# Interface mutations in a minibinder against Plasmodium chabaudi DHFR

The target was the DHFR domain of the bifunctional dihydrofolate reductase-thymidylate synthase from Plasmodium chabaudi.

Target sequence: DIYAICACCKVLNSNEKAGCFSNKTFKGLGNEGGLPWKCNSVDMKHFSSVTSYVNETNYMRLKWKRDRYMEKNNVKLNTDGIPSVDKLQNIVVMGKASWESIPSKFKPLQNRINIILSRTLKKEDLAKEYNNVIIINSVDDLFPILKCIKYYKCFIIGGASVYKEFLDRNLIKKIYFTRINNAYTCDVLFPDINEDLFKITSISDVYSSNNTTLDFVIYSK

Starting binder sequence: GFLTSLSLKELYELYDVMEERSKTKEQRETFQRIINSEEDDEAERIFQEYVDRFNDPELLKLIERLR

Backbone model:
Amino acid sequence: DIYAICACCKVLNSNEKAGCFSNKTFKGLGNEGGLPWKCNSVDMKHFSSVTSYVNETNYMRLKWKRDRYMEKNNVKLNTDGIPSVDKLQNIVVMGKASWESIPSKFKPLQNRINIILSRTLKKEDLAKEYNNVIIINSVDDLFPILKCIKYYKCFIIGGASVYKEFLDRNLIKKIYFTRINNAYTCDVLFPDINEDLFKITSISDVYSSNNTTLDFVIYSK
Amino acid sequence: GFLTSLSLKELYELYDVMEERSKTKEQRETFQRIINSEEDDEAERIFQEYVDRFNDPELLKLIERLR
Repeated sequence: DIYAICACCKVLNSNEKAGCFSNKTFKGLGNEGGLPWKCNSVDMKHFSSVTSYVNETNYMRLKWKRDRYMEKNNVKLNTDGIPSVDKLQNIVVMGKASWESIPSKFKPLQNRINIILSRTLKKEDLAKEYNNVIIINSVDDLFPILKCIKYYKCFIIGGASVYKEFLDRNLIKKIYFTRINNAYTCDVLFPDINEDLFKITSISDVYSSNNTTLDFVIYSK
Repeated sequence: GFLTSLSLKELYELYDVMEERSKTKEQRETFQRIINSEEDDEAERIFQEYVDRFNDPELLKLIERLR
């Protein structure tokens, strides 16, 4: 199962109501190669918590399902170029631009298996200190990796084109959606969520950070 | 709970038996709800529902052995 996690703000000069926590008002994902807003520590802690959380007993159910699927379908594993993973962790998948936007002191995202999706990036293009980061050239390249390595959950963490491809292919089980309740200049938008497919199943309390409010919404199929 | 007390080997045995013995549509759907649960309390609750609704004596014997 594959999950998405994102944070979106309101778009400046939108006709949508200010201060309303409607999903249609929260589409702003990026501006000029970065976030539209300044660092929001509450959202950063949420992101880290969600993408780092593992549940060992649920993993046993997932492992049984995965092993059973592979047995029933006679799946043959190809481990070429796939690093060995002993510790149970989550996978995070991101586009090249999202990878480059991470400050160097936070690369790779700790305690998570980092995968970069890029049609053009090659392993030799990465600094040698990032030798454990996996590069895939297409979404289809992800699936053999998910069959070969030990992992709890796989999170798509951006950017917009990566979210769109996974959503268009109906690959996303849940969306962890942070609503940043201020309007900002945005040149990158989050793709439309098909509300016939995804329903809101959780809405958090409202939090405050750096002169803005935010909450955390979960969309589930 | 019972499910969280099992080793990986015991859990595989339990799930293999439950999958094999889930013959009716209702049994298969309830078993899939267990397997697809993301939360331990939910999985335990649905597991107990399965045990109570279908009263499978072979499953009950296995549960007693695994206790």

All structures were predicted, and each outcome came from comparing computed interfaces rather than from measurement.

## 1. D16Y+E38Y

Binder D16 had hydrogen-bonded to target W64, while binder E38 lay against target Y3, hydrogen-bonded to it and formed salt bridges with target K153, K173 and K174. The variant ranked far worse than the starting design, which remained the parent. No reliable binding pose emerged. Removing the negative charge beside the lysine cluster was a plausible cause, although D16Y may also have contributed.

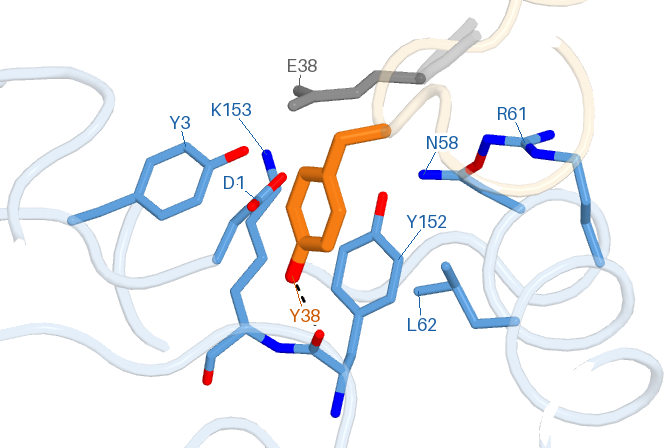
Binder E38Y near target Y3, Y152 and K153, with the old side chain in gray, the new one in orange and target residues in blue. Dashes in these pictures mark polar contacts in a single prediction; the description keeps to bonds found in a majority of the models.

## 2. T4S+N36W+A43D

In the parent, binder T4 touched target T57, binder N36 hydrogen-bonded to target K65, and binder A43 rested against target R61. This combination ranked far worse and was discarded. The binder could not be placed with confidence. A bulky tryptophan at a polar contact, or a charge replacing a small alanine, may have disrupted the fit.

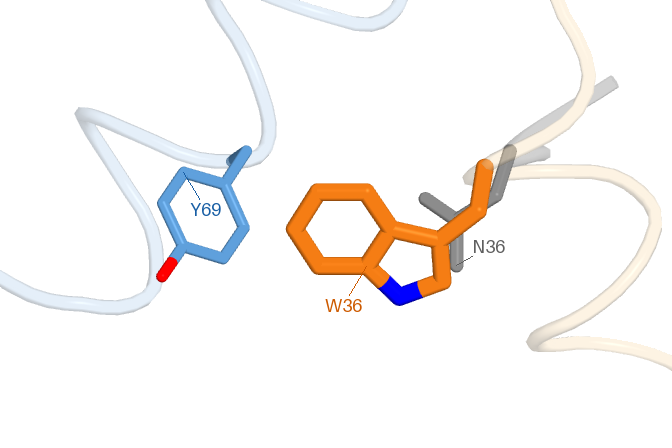
Binder N36W and target Y69, with the parent superimposed on the new pose.

## 3. L11Q+E19D

Both mutations lay in binder helix 1, where L11 contacted target M60, and E19 touched target W64 and formed salt bridges with target R68 and K72. The variant ranked better and became the parent. Binder Q11 and D19 still met target M60 and W64, respectively, but the shorter aspartate lost the salt bridges. Binder L8 also lost contact with target K63, as did binder D40 and A43 with target R61. These changes did not explain the improvement.

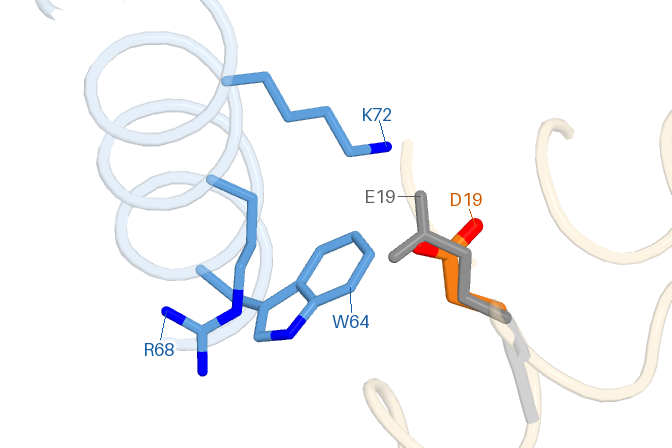
Binder E19D beside target W64, R68 and K72.

## 4. L8S+Q11L+D16S

Binder L8 and Q11 both leaned on target M60, and binder D16 by now paired with target R68 as well as bonding to W64. The result ranked worse, so the parent was kept. Binder S8 and L11 still touched target M60, and L11 also reached target T57. Binder S16 kept the hydrogen bond but, being neutral, could not keep the salt bridge. Binder Y12 exchanged its hydrogen bond to target K63 for one to R68. The lost charge pair may have outweighed the added packing.

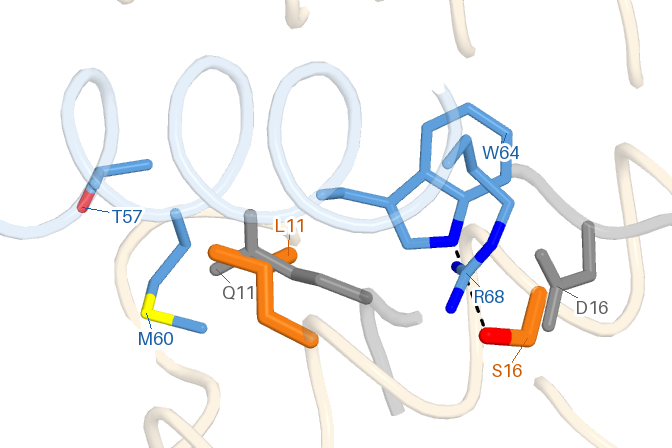
Binder Q11L+D16S with target T57, M60, W64 and R68.

## 5. I35Y+E38W

Aromatic residues replaced binder I35, which sat in helix 2 against target W64 and K65, and binder E38, the loop residue facing target Y3 and the lysine cluster. Ranking far worse than the parent, the variant was dropped. Its predicted placement was unreliable. Loss of the carboxylate was again a likely factor, perhaps compounded by crowding from the large rings.

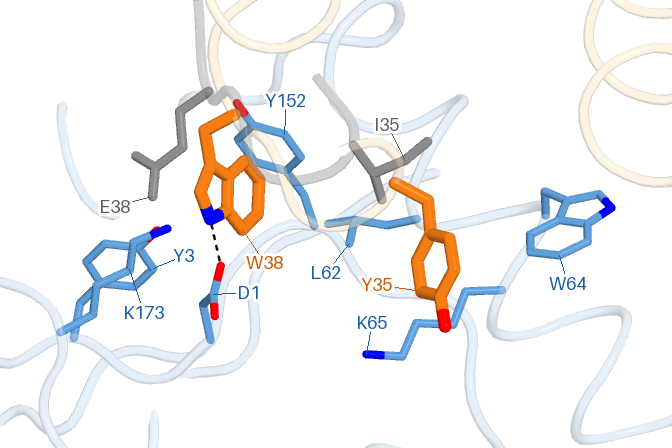
Binder I35Y+E38W among target Y3, W64, K65 and K173.

## 6. Q11L+D19F

Binder Q11 had contacted target M60, and binder D19 target W64. The more hydrophobic pair ranked slightly worse and was not retained. Binder L11 added contact with target T57, and binder F19 lay against target W64 and R68. However, the salt bridge from binder D16 to target R68 disappeared, as did hydrogen bonds from binder Y12 to target K63 and binder E38 to target Y3. The extra packing apparently fell just short of offsetting these losses.

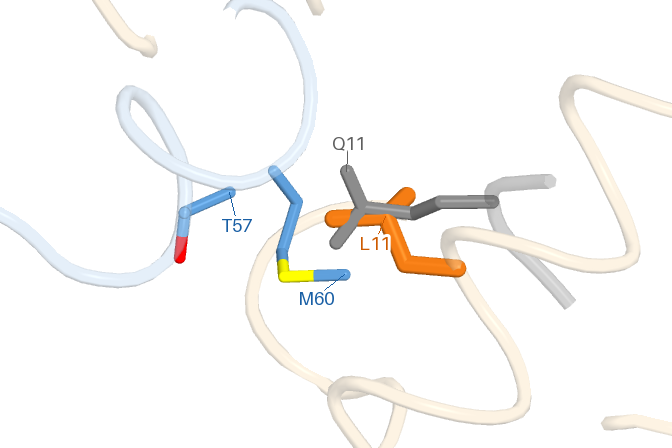
Binder Q11L next to target T57 and M60.

## 7. D16E+F31I+E38D

In the parent, binder D16 engaged target W64 and R68, binder F31 in helix 2 abutted target W64, and binder E38 held target Y3 and the lysines. The variant ranked worse, leaving the parent unchanged. Binder D38 preserved the glutamate's contacts and added a backbone hydrogen bond with target N58. In contrast, binder E16 lost the salt bridge, I31 made no stable contact, and T4 and Q11 came away from the target. Poorer packing along the target helix therefore seemed a likelier cause than the shorter acid at position 38.

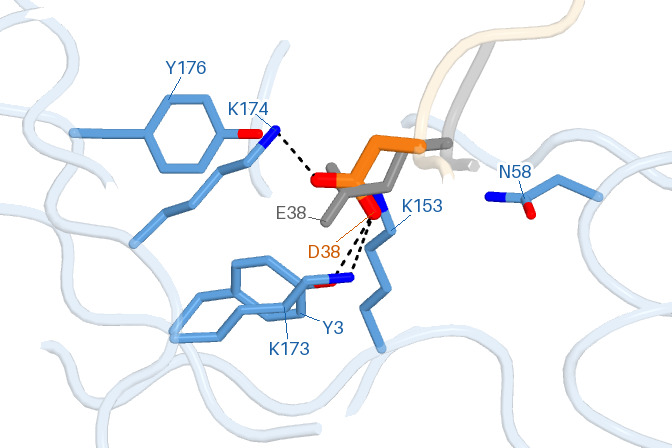
Binder E38D with target Y3, N58, K153, K173 and K174.

## 8. I35M+D40N

Binder I35 lay against target W64 and K65, while binder D40, in helix 3, hydrogen-bonded to target N55. These mutations together ranked better and were carried forward. Binder M35 retained the isoleucine's contacts, reached target R61 and gained a backbone hydrogen bond with target K65. Binder N40 kept the bond to target N55. Flexible, unbranched methionine probably fitted well between the target's long side chains, but its effect was not separated from that of D40N.

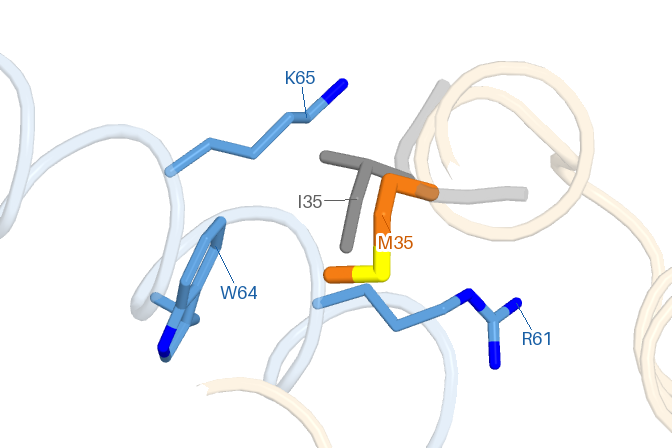
Binder I35M beside target R61, W64 and K65.

## 9. Y12D+Y15E+D16M

Along helix 1, binder Y12 touched target K63 and W64 and hydrogen-bonded to K63 and D67. Binder Y15 rested on target R61 and W64, and binder D16 bonded to target W64 and R68. The variant ranked far worse and was set aside. No dependable pose was found. Although acids might seem suited to this basic surface, the mutations probably stripped away much of the packing around target W64.

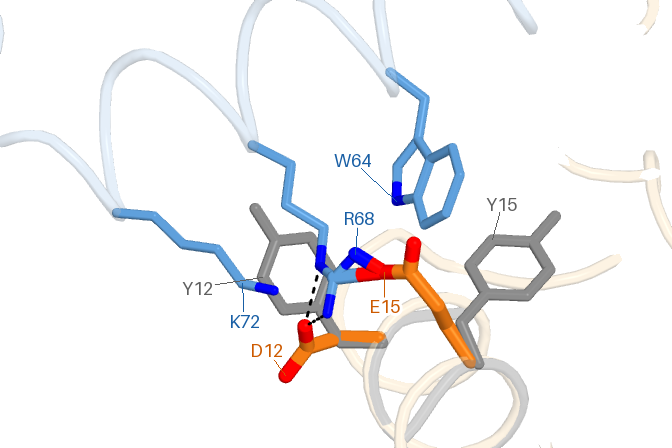
Binder Y12D+Y15E with target W64, R68 and K72, the parent being overlaid on the new pose.

## 10. Q11R+I34D+E38T

Binder Q11 touched target M60, binder I34 in helix 2 made a backbone hydrogen bond with target R61, and binder E38 engaged target Y3 and the lysines. Against the parent, which was retained, this set ranked far worse. The pose was too uncertain to assign contacts. Threonine could not replace the glutamate's charge, and aspartate may have destabilized helix 2.

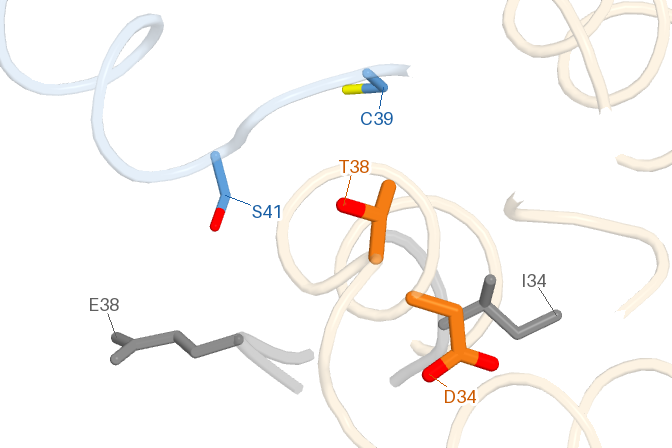
Binder I34D+E38T near target C39 and S41, with the parent aligned to the new pose.

## 11. Q11M+E38I

Hydrophobic residues replaced binder Q11, beside target M60, and binder E38, at target Y3 and the lysine cluster. This variant also ranked far worse and was not pursued. It lacked a well-defined binding mode, like every earlier variant without an acid at position 38. That pattern pointed to the lost salt bridges, although E38 was never mutated alone.

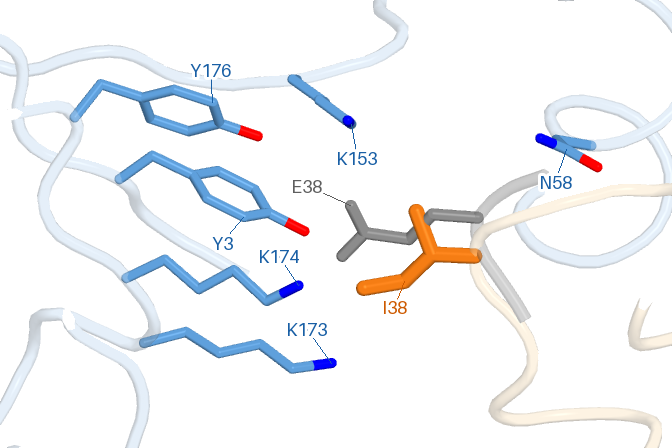
Binder E38I with target Y3, K153, K173 and K174.

## 12. G1S+Q11L+E39S

Binder G1 had no persistent target contact, Q11 met target M60, and binder loop residue E39 only grazed target N55 and R61. The variant ranked worse, and the parent stood. Binder S1 remained free, L11 stayed on target M60, and S39 brushed target N58 and R61. Binder L8 and Y12 gained contacts, but the hydrogen bonds from binder I34 to target R61 and binder N40 to target N55 were lost, possibly because the intervening loop shifted.

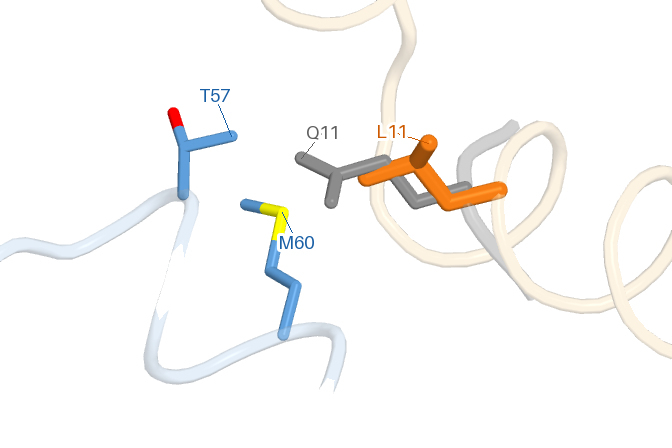
Binder Q11L alongside target T57 and M60.

## 13. Y12Q+Y15T+N40H

Binder Y12 and Y15 together covered target R61, K63 and W64, with Y12 also bonding to target D67. Binder N40 hydrogen-bonded to target N55. The mutated design ranked far worse and was rejected. No trustworthy complex was predicted. As in variant 9, smaller polar residues probably could not replace the tyrosine rings, though a contribution from N40H was not excluded.

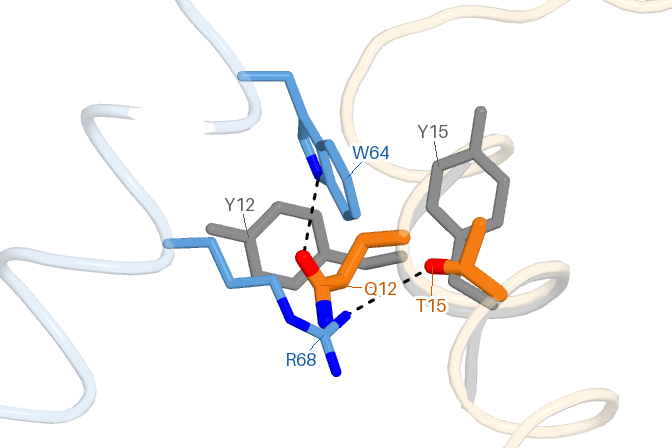
Binder Y12Q+Y15T with target W64 and R68, after superposition of the parent on the new pose.

## 14. L8K+E10K+E26A

Binder L8 contacted target M60, whereas binder E10 in helix 1 and E26 in helix 2 had no lasting target contacts. The variant ranked better and replaced the parent. Binder K8 still lay against target M60, presumably through its aliphatic stem, despite the nearby like charge of target K150. Binder K10 and A26 stayed out of the interface. Binder Y12 gained packing with target D67 but lost its hydrogen bond to target K63, and binder I34 lost its bond to target R61. The contacts offered no clear reason for the gain.

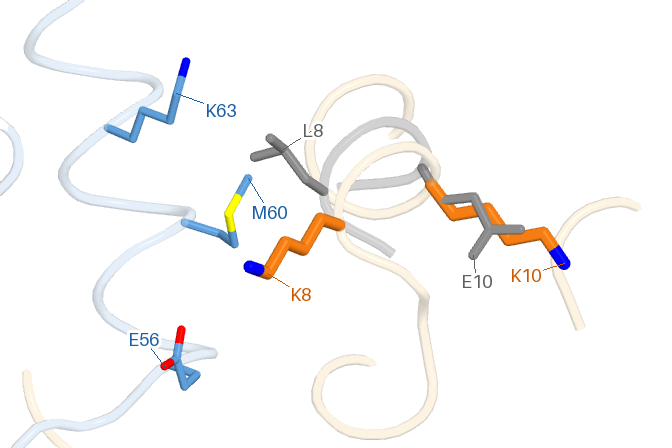
Binder L8K+E10K with target E56, M60 and K63.

## Final design and target preferences

Variant 14 was the best design overall. It carried L8K+E10K+L11Q+E19D+E26A+I35M+D40N, ranked far better than the start and had a confidently predicted interface.

Final binder sequence: GFLTSLSKKKQYELYDVMDERSKTKAQRETFQRIMNSEENDEAERIFQEYVDRFNDPELLKLIERLR

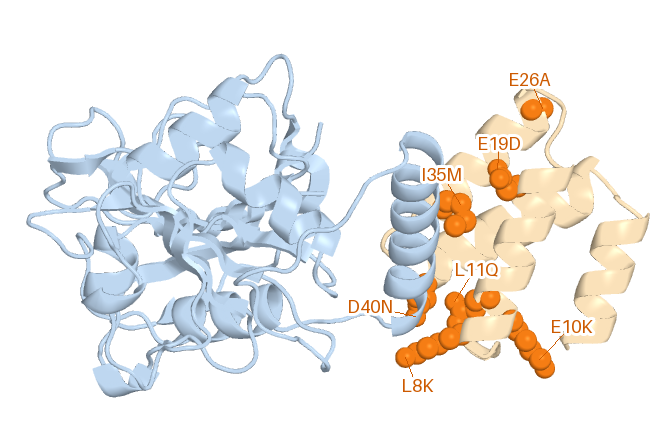
The final complex, with the target in pale blue, the binder in pale orange and side chains that differ from the start as orange spheres.

Because mutations were always combined, preferences at single positions remained inferences. The predictions favored enclosing target W64 with aromatic residues at binder positions 12, 15 and 31, a flexible methionine at 35, and an aspartate at 16 that also paired with target R68. They also favored an acid at binder position 38, glutamate in the best design, facing target Y3, K153, K173 and K174. Around these anchors, polar binder residues were suitable: K8 and Q11 on target M60, D19 on target W64, and N36 and N40 bonding to target K65 and N55, respectively.

The changes most clearly disfavored were removing the acid at binder position 38 and replacing Y12 and Y15 together, along with the combination T4S+N36W+A43D. Every variant that restored L11 also ranked at least slightly worse, suggesting that a binder for this target should avoid gaining hydrophobic contact at the expense of hydrogen bonds and salt bridges.